Q: The target is a ubiquitin-like domain-containing protein from a Thermoprotei archaeon.

Target sequence: MGRKLCLEFRGSLTRHFGDVVCVDVEDCPTLRDVVVRLAFERRAPVNHEYILFSAGDEYVGPDTDVCSIGSSRIAVHYVHPGG

Starting minibinder sequence: SEEKKKEVKEELQKLLIRAILKVEKKEEEGNLEEMIKIIKKFLDKFLEVVEKNGSKETYEKLKKKADKLKEKVKKMSPEDALNEAMELIVEFVQ

This is the structural model for those sequences.
């Protein structure tokens, strides 16, 4: 049984993903890998260099594997000029 | 070194995320003055990192851009100002 991860999308990302997407993850992918896969499935043209992650009040790096995160809910920020 | 570049990038991203989250809290309170102060403080911290880790030429270039942003932040939405701050990070770490 895989780990459940919920991504709370902020800003213009909600246009592509909605407010929250929860996924089951089997093999402990990185946060970046999860978002890359979702973007491909949704045909969302996002620039991944402008995506930042947080859990509560803390930065979470994009190469963090989802199995090492204590929170099941991660905020995904898109900090790109022009949206 | 590649490890040093990654550490600097992560330090800057961490500083920006902290600014973003603080601005969000002050936005809930309607406190525009504090939101502006948070953004200006981030830009000061950004320039400290650039001075420590970049060339003198790179620092002088980015300081001009950051100082211009600090002057115009009062006339921008906080979201737009934070987006421009991210562009400075991307310019430095690329």
């Amino acid at each position: 049984m895989g780990r459940k991860l919920c991504l709370e999308f902020r800003g213009s990302l909600t246009r592509h993903f909605g407010d929250v997407v929860c996924v089951d993850v089997e093999d402990c992918p990185t946060l970046r890998d999860v978002v890359v896969r979702l973007a491909f499935e949704r045909r969302a043209p996002v620039n991944h260099e402008y995506i930042l992650f947080s859990a509560g009040d803390e930065y979470v790096g994009p190469d963090t594997d989802v199995c090492s995160i204590g929170s099941s809910r991660i905020a995904v920020h898109y900090v790109h000029p022009g949206g | 070194s590649e490890e040093k570049k990654k550490e600097v990038k992560e330090e800057l991203q961490k500083l920006l995320i902290r600014a973003i989250l603080k601005v969000e809290k002050k936005e809930e309170e309607g406190n525009l003055e504090e939101m502006i102060k948070i953004i200006k403080k981030f830009l000061d911290k950004f320039l400290e990192v650039v001075e420590k880790n970049g060339s003198k030429e790179t620092y002088e270039k980015l300081k001009k851009k950051a100082d211009k942003l600090k002057e115009k932040v009062k006339k921008m939405s906080p979201e737009d100002a934070l987006n421009e701050a991210m562009e400075l990070i991307v310019e430095f770490v690329q």

A: All structures and binding outcomes here are computed predictions, not measurements.

Q: The first step swaps I17R and I20V into the binder's first helix. Is this variant a weaker or stronger partner for the target?

A: Far weaker, the prediction says. The binder's Ile17 rests against target Leu52, Tyr59 and His77, and its Ile20 against target Val79. The variant cannot be placed reliably on the target. Burying a charge in this largely nonpolar patch may be costly, but neither swap is tested alone.

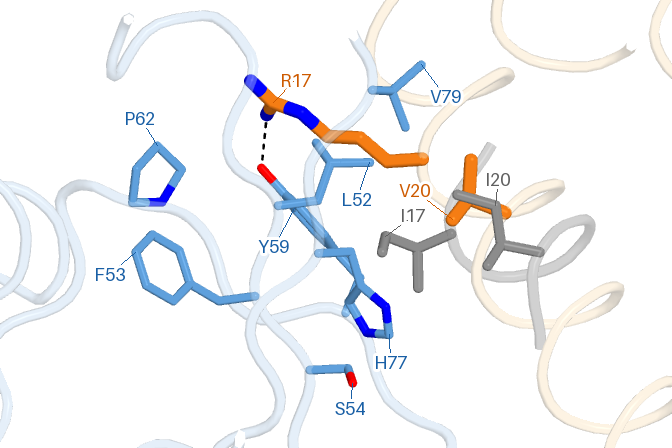
I17R and I20V, with old side chains in gray, new ones in orange, and target residues including Leu52, Tyr59 and Val79 in blue. Each close-up shows one of several predicted models, with close polar atoms joined by dashes; the description keeps to bonds found in a majority of the models.

Q: Does the I20L variant retain less affinity than the running best, still the starting design?

A: No, its predicted affinity is about the same, and Ile20 stays. Isoleucine sits against target Val79, while leucine only grazes Val79 and His77. The position seems to tolerate a differently branched hydrophobe of equal size.

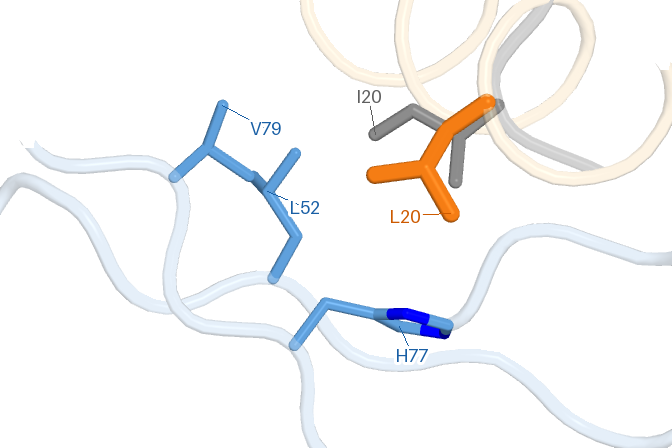
I20L beside target Leu52, His77 and Val79.

Q: Is L21E a gain-of-affinity swap?

A: No, it sharply reduces predicted affinity. Leu21, on the binder's first helix, lies against target Asp57. Glutamate adds a hydrogen bond to target Ser54 but brings its negative charge close to Asp57, and the repulsion probably outweighs that bond.

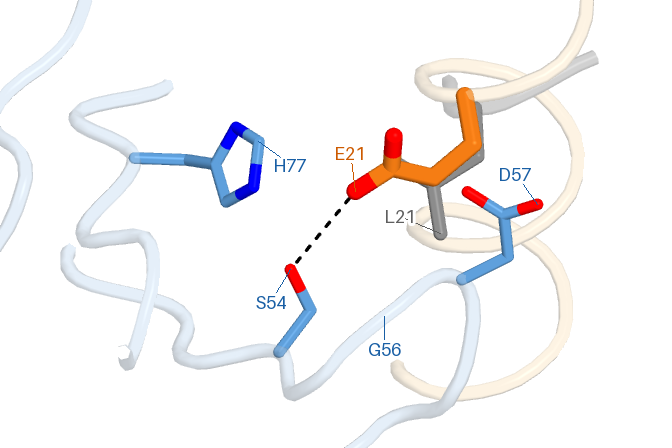
L21E with target Ser54, Asp57 and His77.

Q: Do N83D and V90A, in the fourth helix, make a weaker or stronger partner?

A: A much weaker one, as modelled. Binder Asn83 touches target Val79, His80 and Pro81 and hydrogen-bonds to the His80 backbone, while binder Val90 meets target Tyr50. No dependable bound arrangement emerges for the variant. Trading an amide for a charge could hurt, as could shrinking the nonpolar contact with Tyr50.

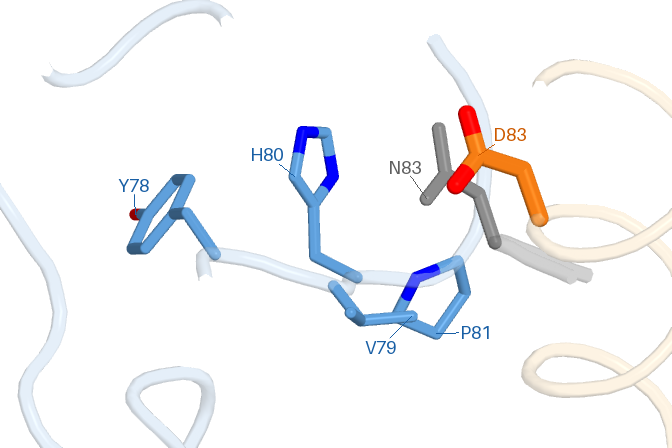
N83D near target Val79, His80 and Pro81.

Q: Back in the first helix, does E10Q leave less affinity than the running best has?

A: No, computed affinity is essentially level, so the starting design stands. Glutamate and glutamine both just brush target Tyr59, which suggests the charge matters little in this setting.

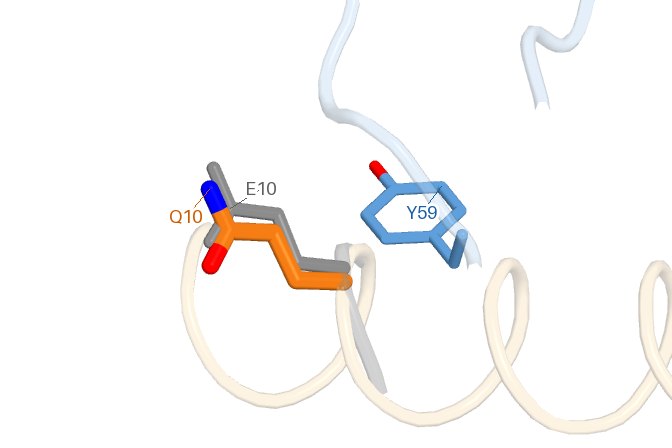
E10Q next to target Tyr59.

Q: Does pairing L16A with L21F bring a gain in affinity?

A: No, predicted affinity falls steeply. Binder Leu16 contacts target Leu52, and binder Leu21 contacts target Asp57. Alanine may leave a hydrophobic gap, or phenylalanine may crowd its neighbours, but the variant's placement is too uncertain to tell.

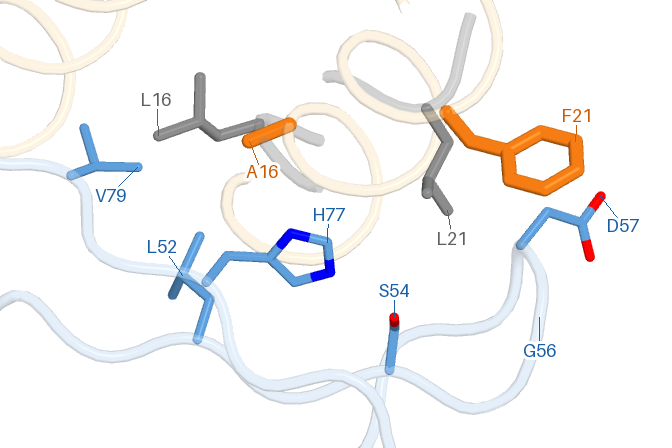
L16A and L21F among target Leu52, Asp57, His77 and Val79.

Q: Is the Q13R variant a weaker or stronger partner?

A: Stronger, by prediction, and it becomes the running best. Gln13, in the binder's first helix, lies against target Leu52 and Tyr59 and hydrogen-bonds to Tyr59. Arginine keeps all that and adds hydrogen bonds to the target backbone at Glu49 and Ile51. Its length and donor-rich tip probably suit those backbone carbonyls. Binder Glu10 also settles against Tyr59 and hydrogen-bonds to it.

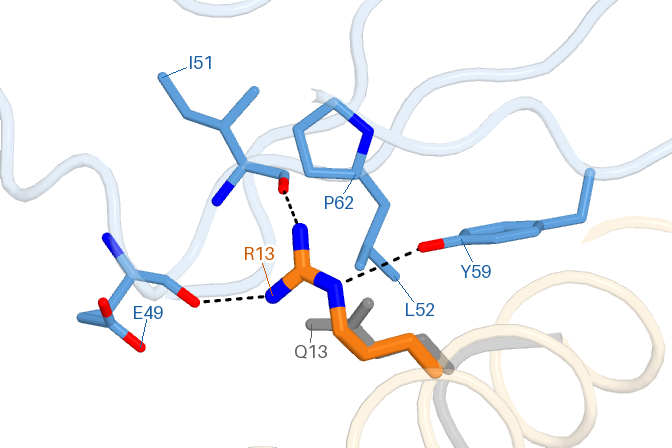
Q13R with target Glu49, Ile51, Leu52 and Tyr59.

Q: With K14Y and K25R, does the binder retain less affinity than this new running best?

A: Yes, it is predicted to retain far less. Tyrosine at binder position 14 touches target Tyr59, as lysine does. Further along the helix, Arg25 forms a salt bridge with target Asp57, which Lys25 hardly reaches in the running best. These contacts do not explain the loss.

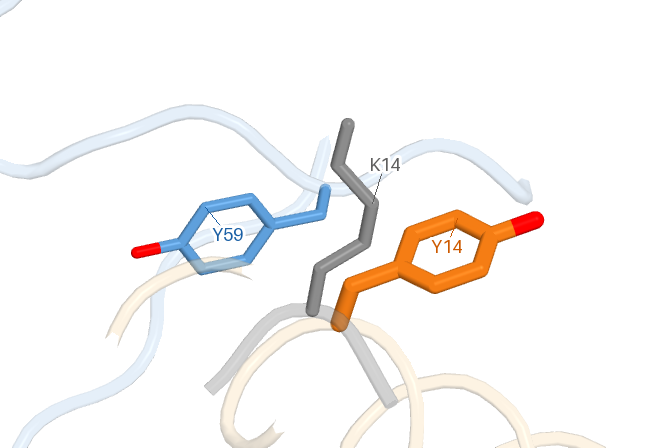
K14Y beside target Tyr59.

Q: Do K6R and R13K together raise affinity?

A: No, they reduce modelled affinity. Binder Lys6 has a salt bridge with target Asp63, whereas Arg6 finds no lasting partner. Binder Lys13 still touches target Leu52 and Tyr59 but lacks arginine's hydrogen bonds to Glu49, Ile51 and Tyr59. Keeping the charge is apparently not enough, though either swap could be responsible.

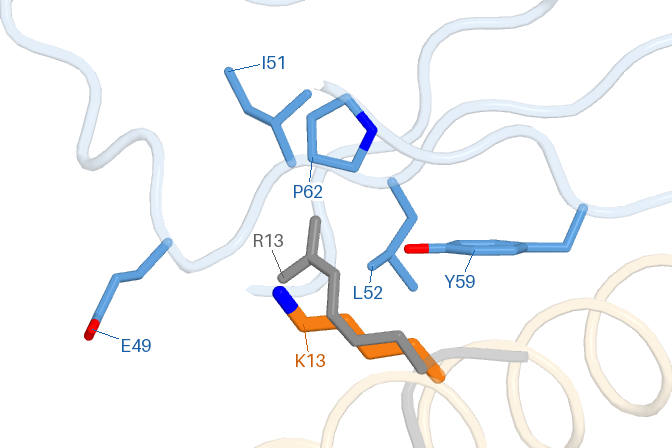
R13K near target Glu49, Ile51, Leu52 and Tyr59.

Q: The next step combines E10N and L16H. Is that a weaker or stronger partner?

A: Far weaker in the prediction. In the running best, Glu10 hydrogen-bonds to target Tyr59 and Leu16 leans on target Leu52. The variant yields no trustworthy complex. Asparagine may be too short for that bond, and histidine too polar for Leu52.

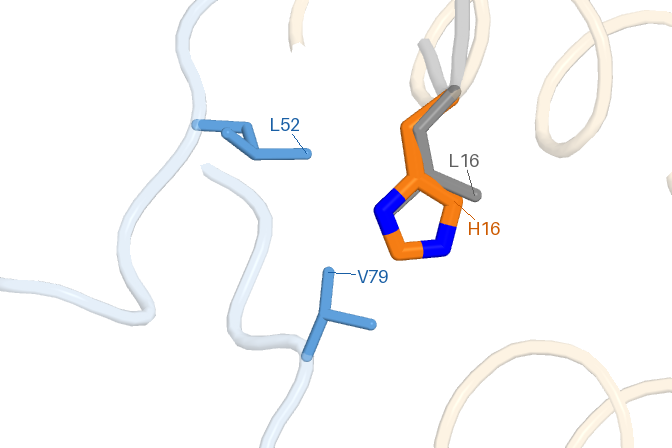
L16H with target Leu52 and Val79.

Q: Does the variant with K14L and E87D hold less affinity than the running best?

A: Yes, much less, as computed. Binder Leu14 keeps lysine's contact with target Tyr59. On the fourth helix, Asp87 preserves glutamate's contact and hydrogen bond with target Tyr50 but no longer reaches target Pro81, presumably because it is shorter. Binder Arg13 also loses its hydrogen bond to Tyr59. Both losses may contribute.

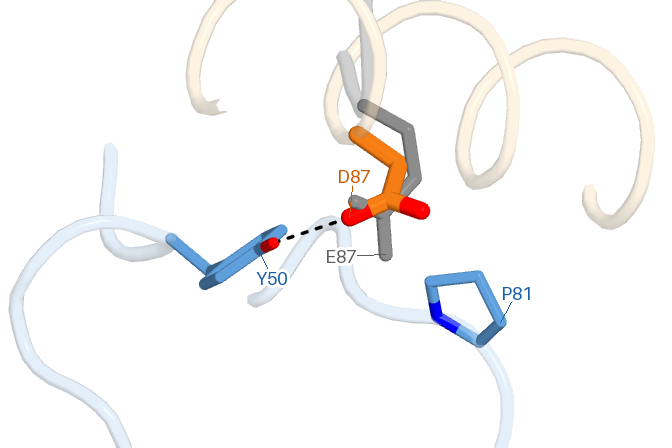
E87D beside target Tyr50 and Pro81.

Q: Is R13M with E24T a gain-of-affinity pair?

A: No, expected affinity drops a long way. Binder Met13 still lies against target Leu52 and Tyr59 but cannot donate arginine's hydrogen bonds, and binder Glu10 loses its bond to Tyr59 too. Later in the first helix, Thr24 gives up Glu24's salt bridge with target Arg10. Nonpolar contact alone seems unable to replace these polar links.

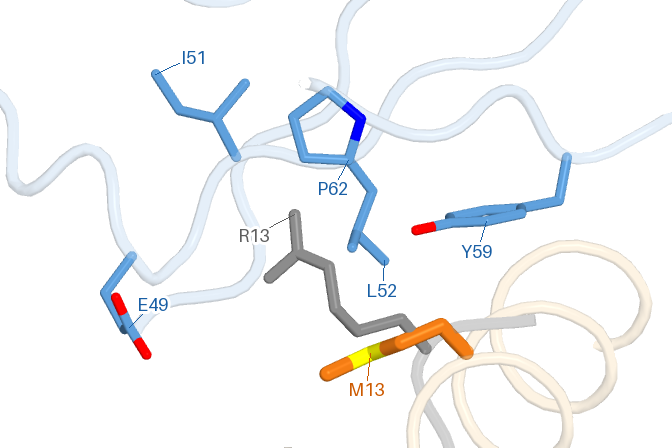
R13M among target Glu49, Ile51, Leu52 and Tyr59.

Q: Do K14R and N83A make the binder a weaker or stronger partner?

A: Stronger, the prediction indicates, and both join Q13R in the running best. Binder Arg14 rests on target Tyr59, like lysine before it. Binder Asn83, which by now lacks its backbone hydrogen bond, touches target Val79, His80 and Pro81; alanine keeps His80 and Pro81. The amide appears dispensable, but the contacts reveal neither why the pair helps nor which swap matters.

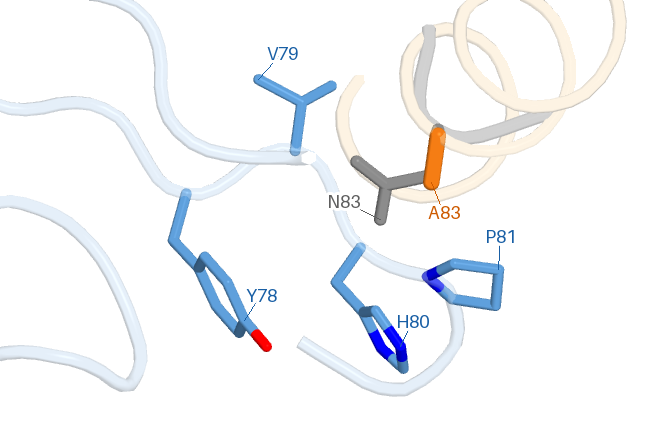
N83A near target Val79, His80 and Pro81.

Q: Does the E10W variant retain less affinity than that running best?

A: Yes, it is modelled to retain less. Tryptophan touches target Tyr59 without glutamate's hydrogen bond. Binder Arg13 gains a salt bridge with target Glu49 but loses its bonds to Tyr59 and the Ile51 backbone. The bulky ring may disturb the neighbouring hydrogen-bond network.

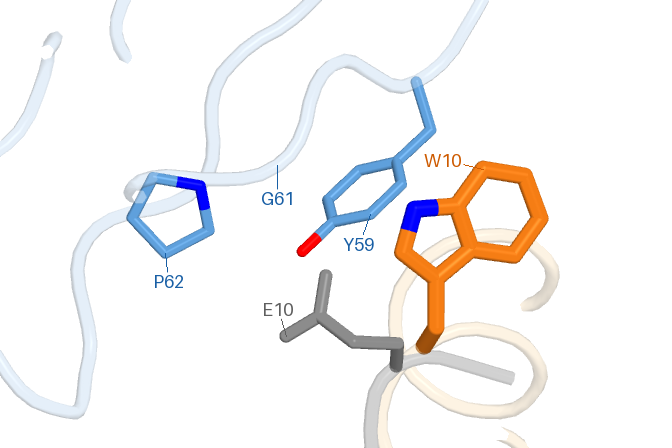
E10W with target Tyr59, Gly61 and Pro62.

Q: Do K6H and I17V amount to a gain in affinity?

A: Yes, predicted affinity improves, and both are carried forward. Binder Lys6 has no persistent target contact at this stage, nor does His6. Binder Ile17 touches target Leu52, Ser54, Tyr59 and His77, while the smaller valine meets only Leu52 and Tyr59. Valine might let the helix seat more comfortably, but the contacts offer no clear cause and neither swap is isolated.

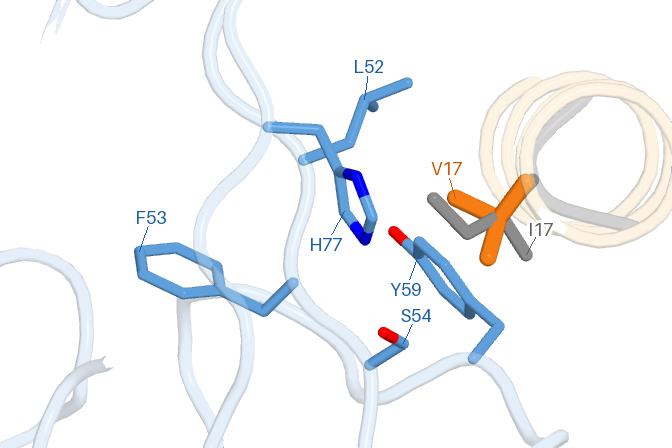
I17V beside target Leu52, Ser54, Tyr59 and His77.

Q: Is the variant with E10L and R14W a weaker or stronger partner?

A: Far weaker, going by the prediction. Binder Glu10 and Arg14 both lie against target Tyr59, with Glu10 hydrogen-bonding to it. Leucine cannot make that bond, and tryptophan may crowd the tyrosine, though the variant has no reliable bound structure to confirm this.

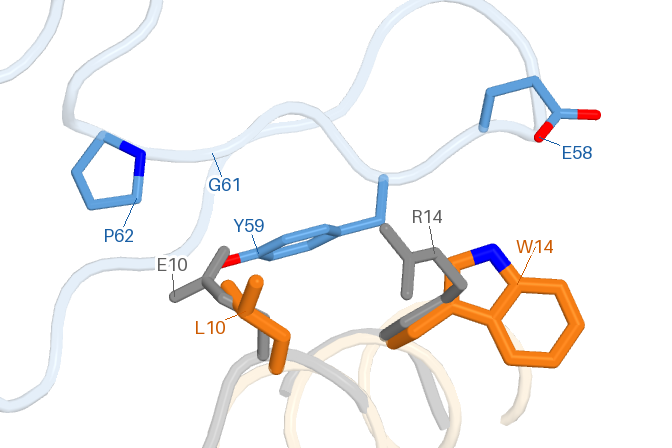
E10L and R14W near target Glu58, Tyr59 and Pro62.

Q: Do R13N and I20S leave less affinity than the running best has?

A: Yes, far less is predicted. Binder Asn13 touches target Leu52 and Tyr59 but makes none of arginine's hydrogen bonds, and Ser20 loses isoleucine's hold on target His77 and Val79. Both are probably too short. Binder Leu21 picks up His77, but binder Leu16 parts from Leu52, and the salt bridge from binder Lys9 to target Glu49 disappears.

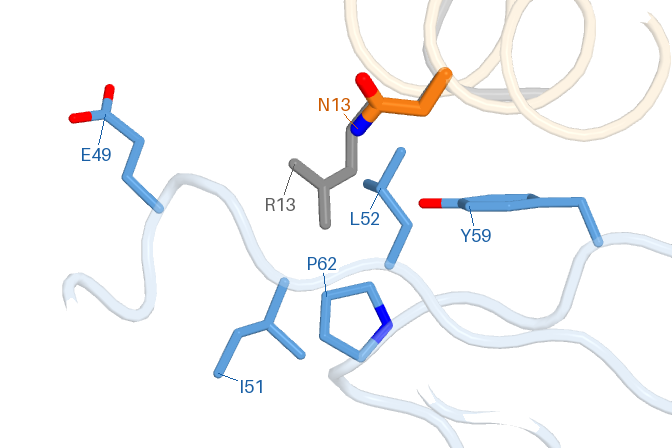
R13N with target Glu49, Ile51, Leu52 and Tyr59.

Q: Which design is best overall?

A: The one carrying K6H, Q13R, K14R, I17V and N83A. It is predicted to bind far better than the start, with a confidently modelled interface.

Its sequence: SEEKKHEVKEELRRLLVRAILKVEKKEEEGNLEEMIKIIKKFLDKFLEVVEKNGSKETYEKLKKKADKLKEKVKKMSPEDALAEAMELIVEFVQ

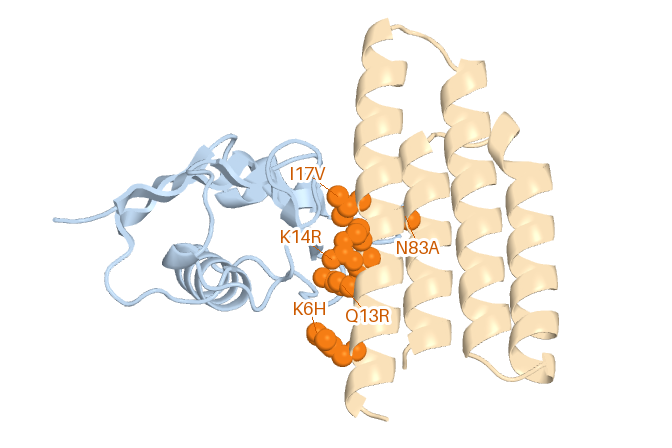
The final complex, with the target in pale blue, the binder in pale orange and side chains that differ from the start as orange spheres.

Q: What does this target want from a binder?

A: The predictions favor a nonpolar core edged with polar links. On the binder's first helix, Leu16, Val17 and Ile20 cover target Leu52, Tyr59, His77 and Val79, with leucine also tolerated at 20. On the fourth, Met86 and Val90 meet target Tyr50, Glu87 hydrogen-bonds to it, and a small Ala83 sits against target Pro81.

The clearest preference is arginine at binder position 13, bonding to target Tyr59 and the backbone of Glu49 and Ile51, while binder Glu10 and Arg14 also engage Tyr59. Around the edge, binder Lys9, Glu24 and Lys25 pair with target Glu49, Arg10 and Asp57, respectively.

The predictions disfavor a negative charge at binder position 21 and tryptophan at 10. Paired swaps, where blame is less certain, also argue against replacing Arg13, putting aromatics or leucine at 14, placing polar or very small side chains at 16, 17 or 20, introducing aspartate at 83, and shortening Glu87 or Val90.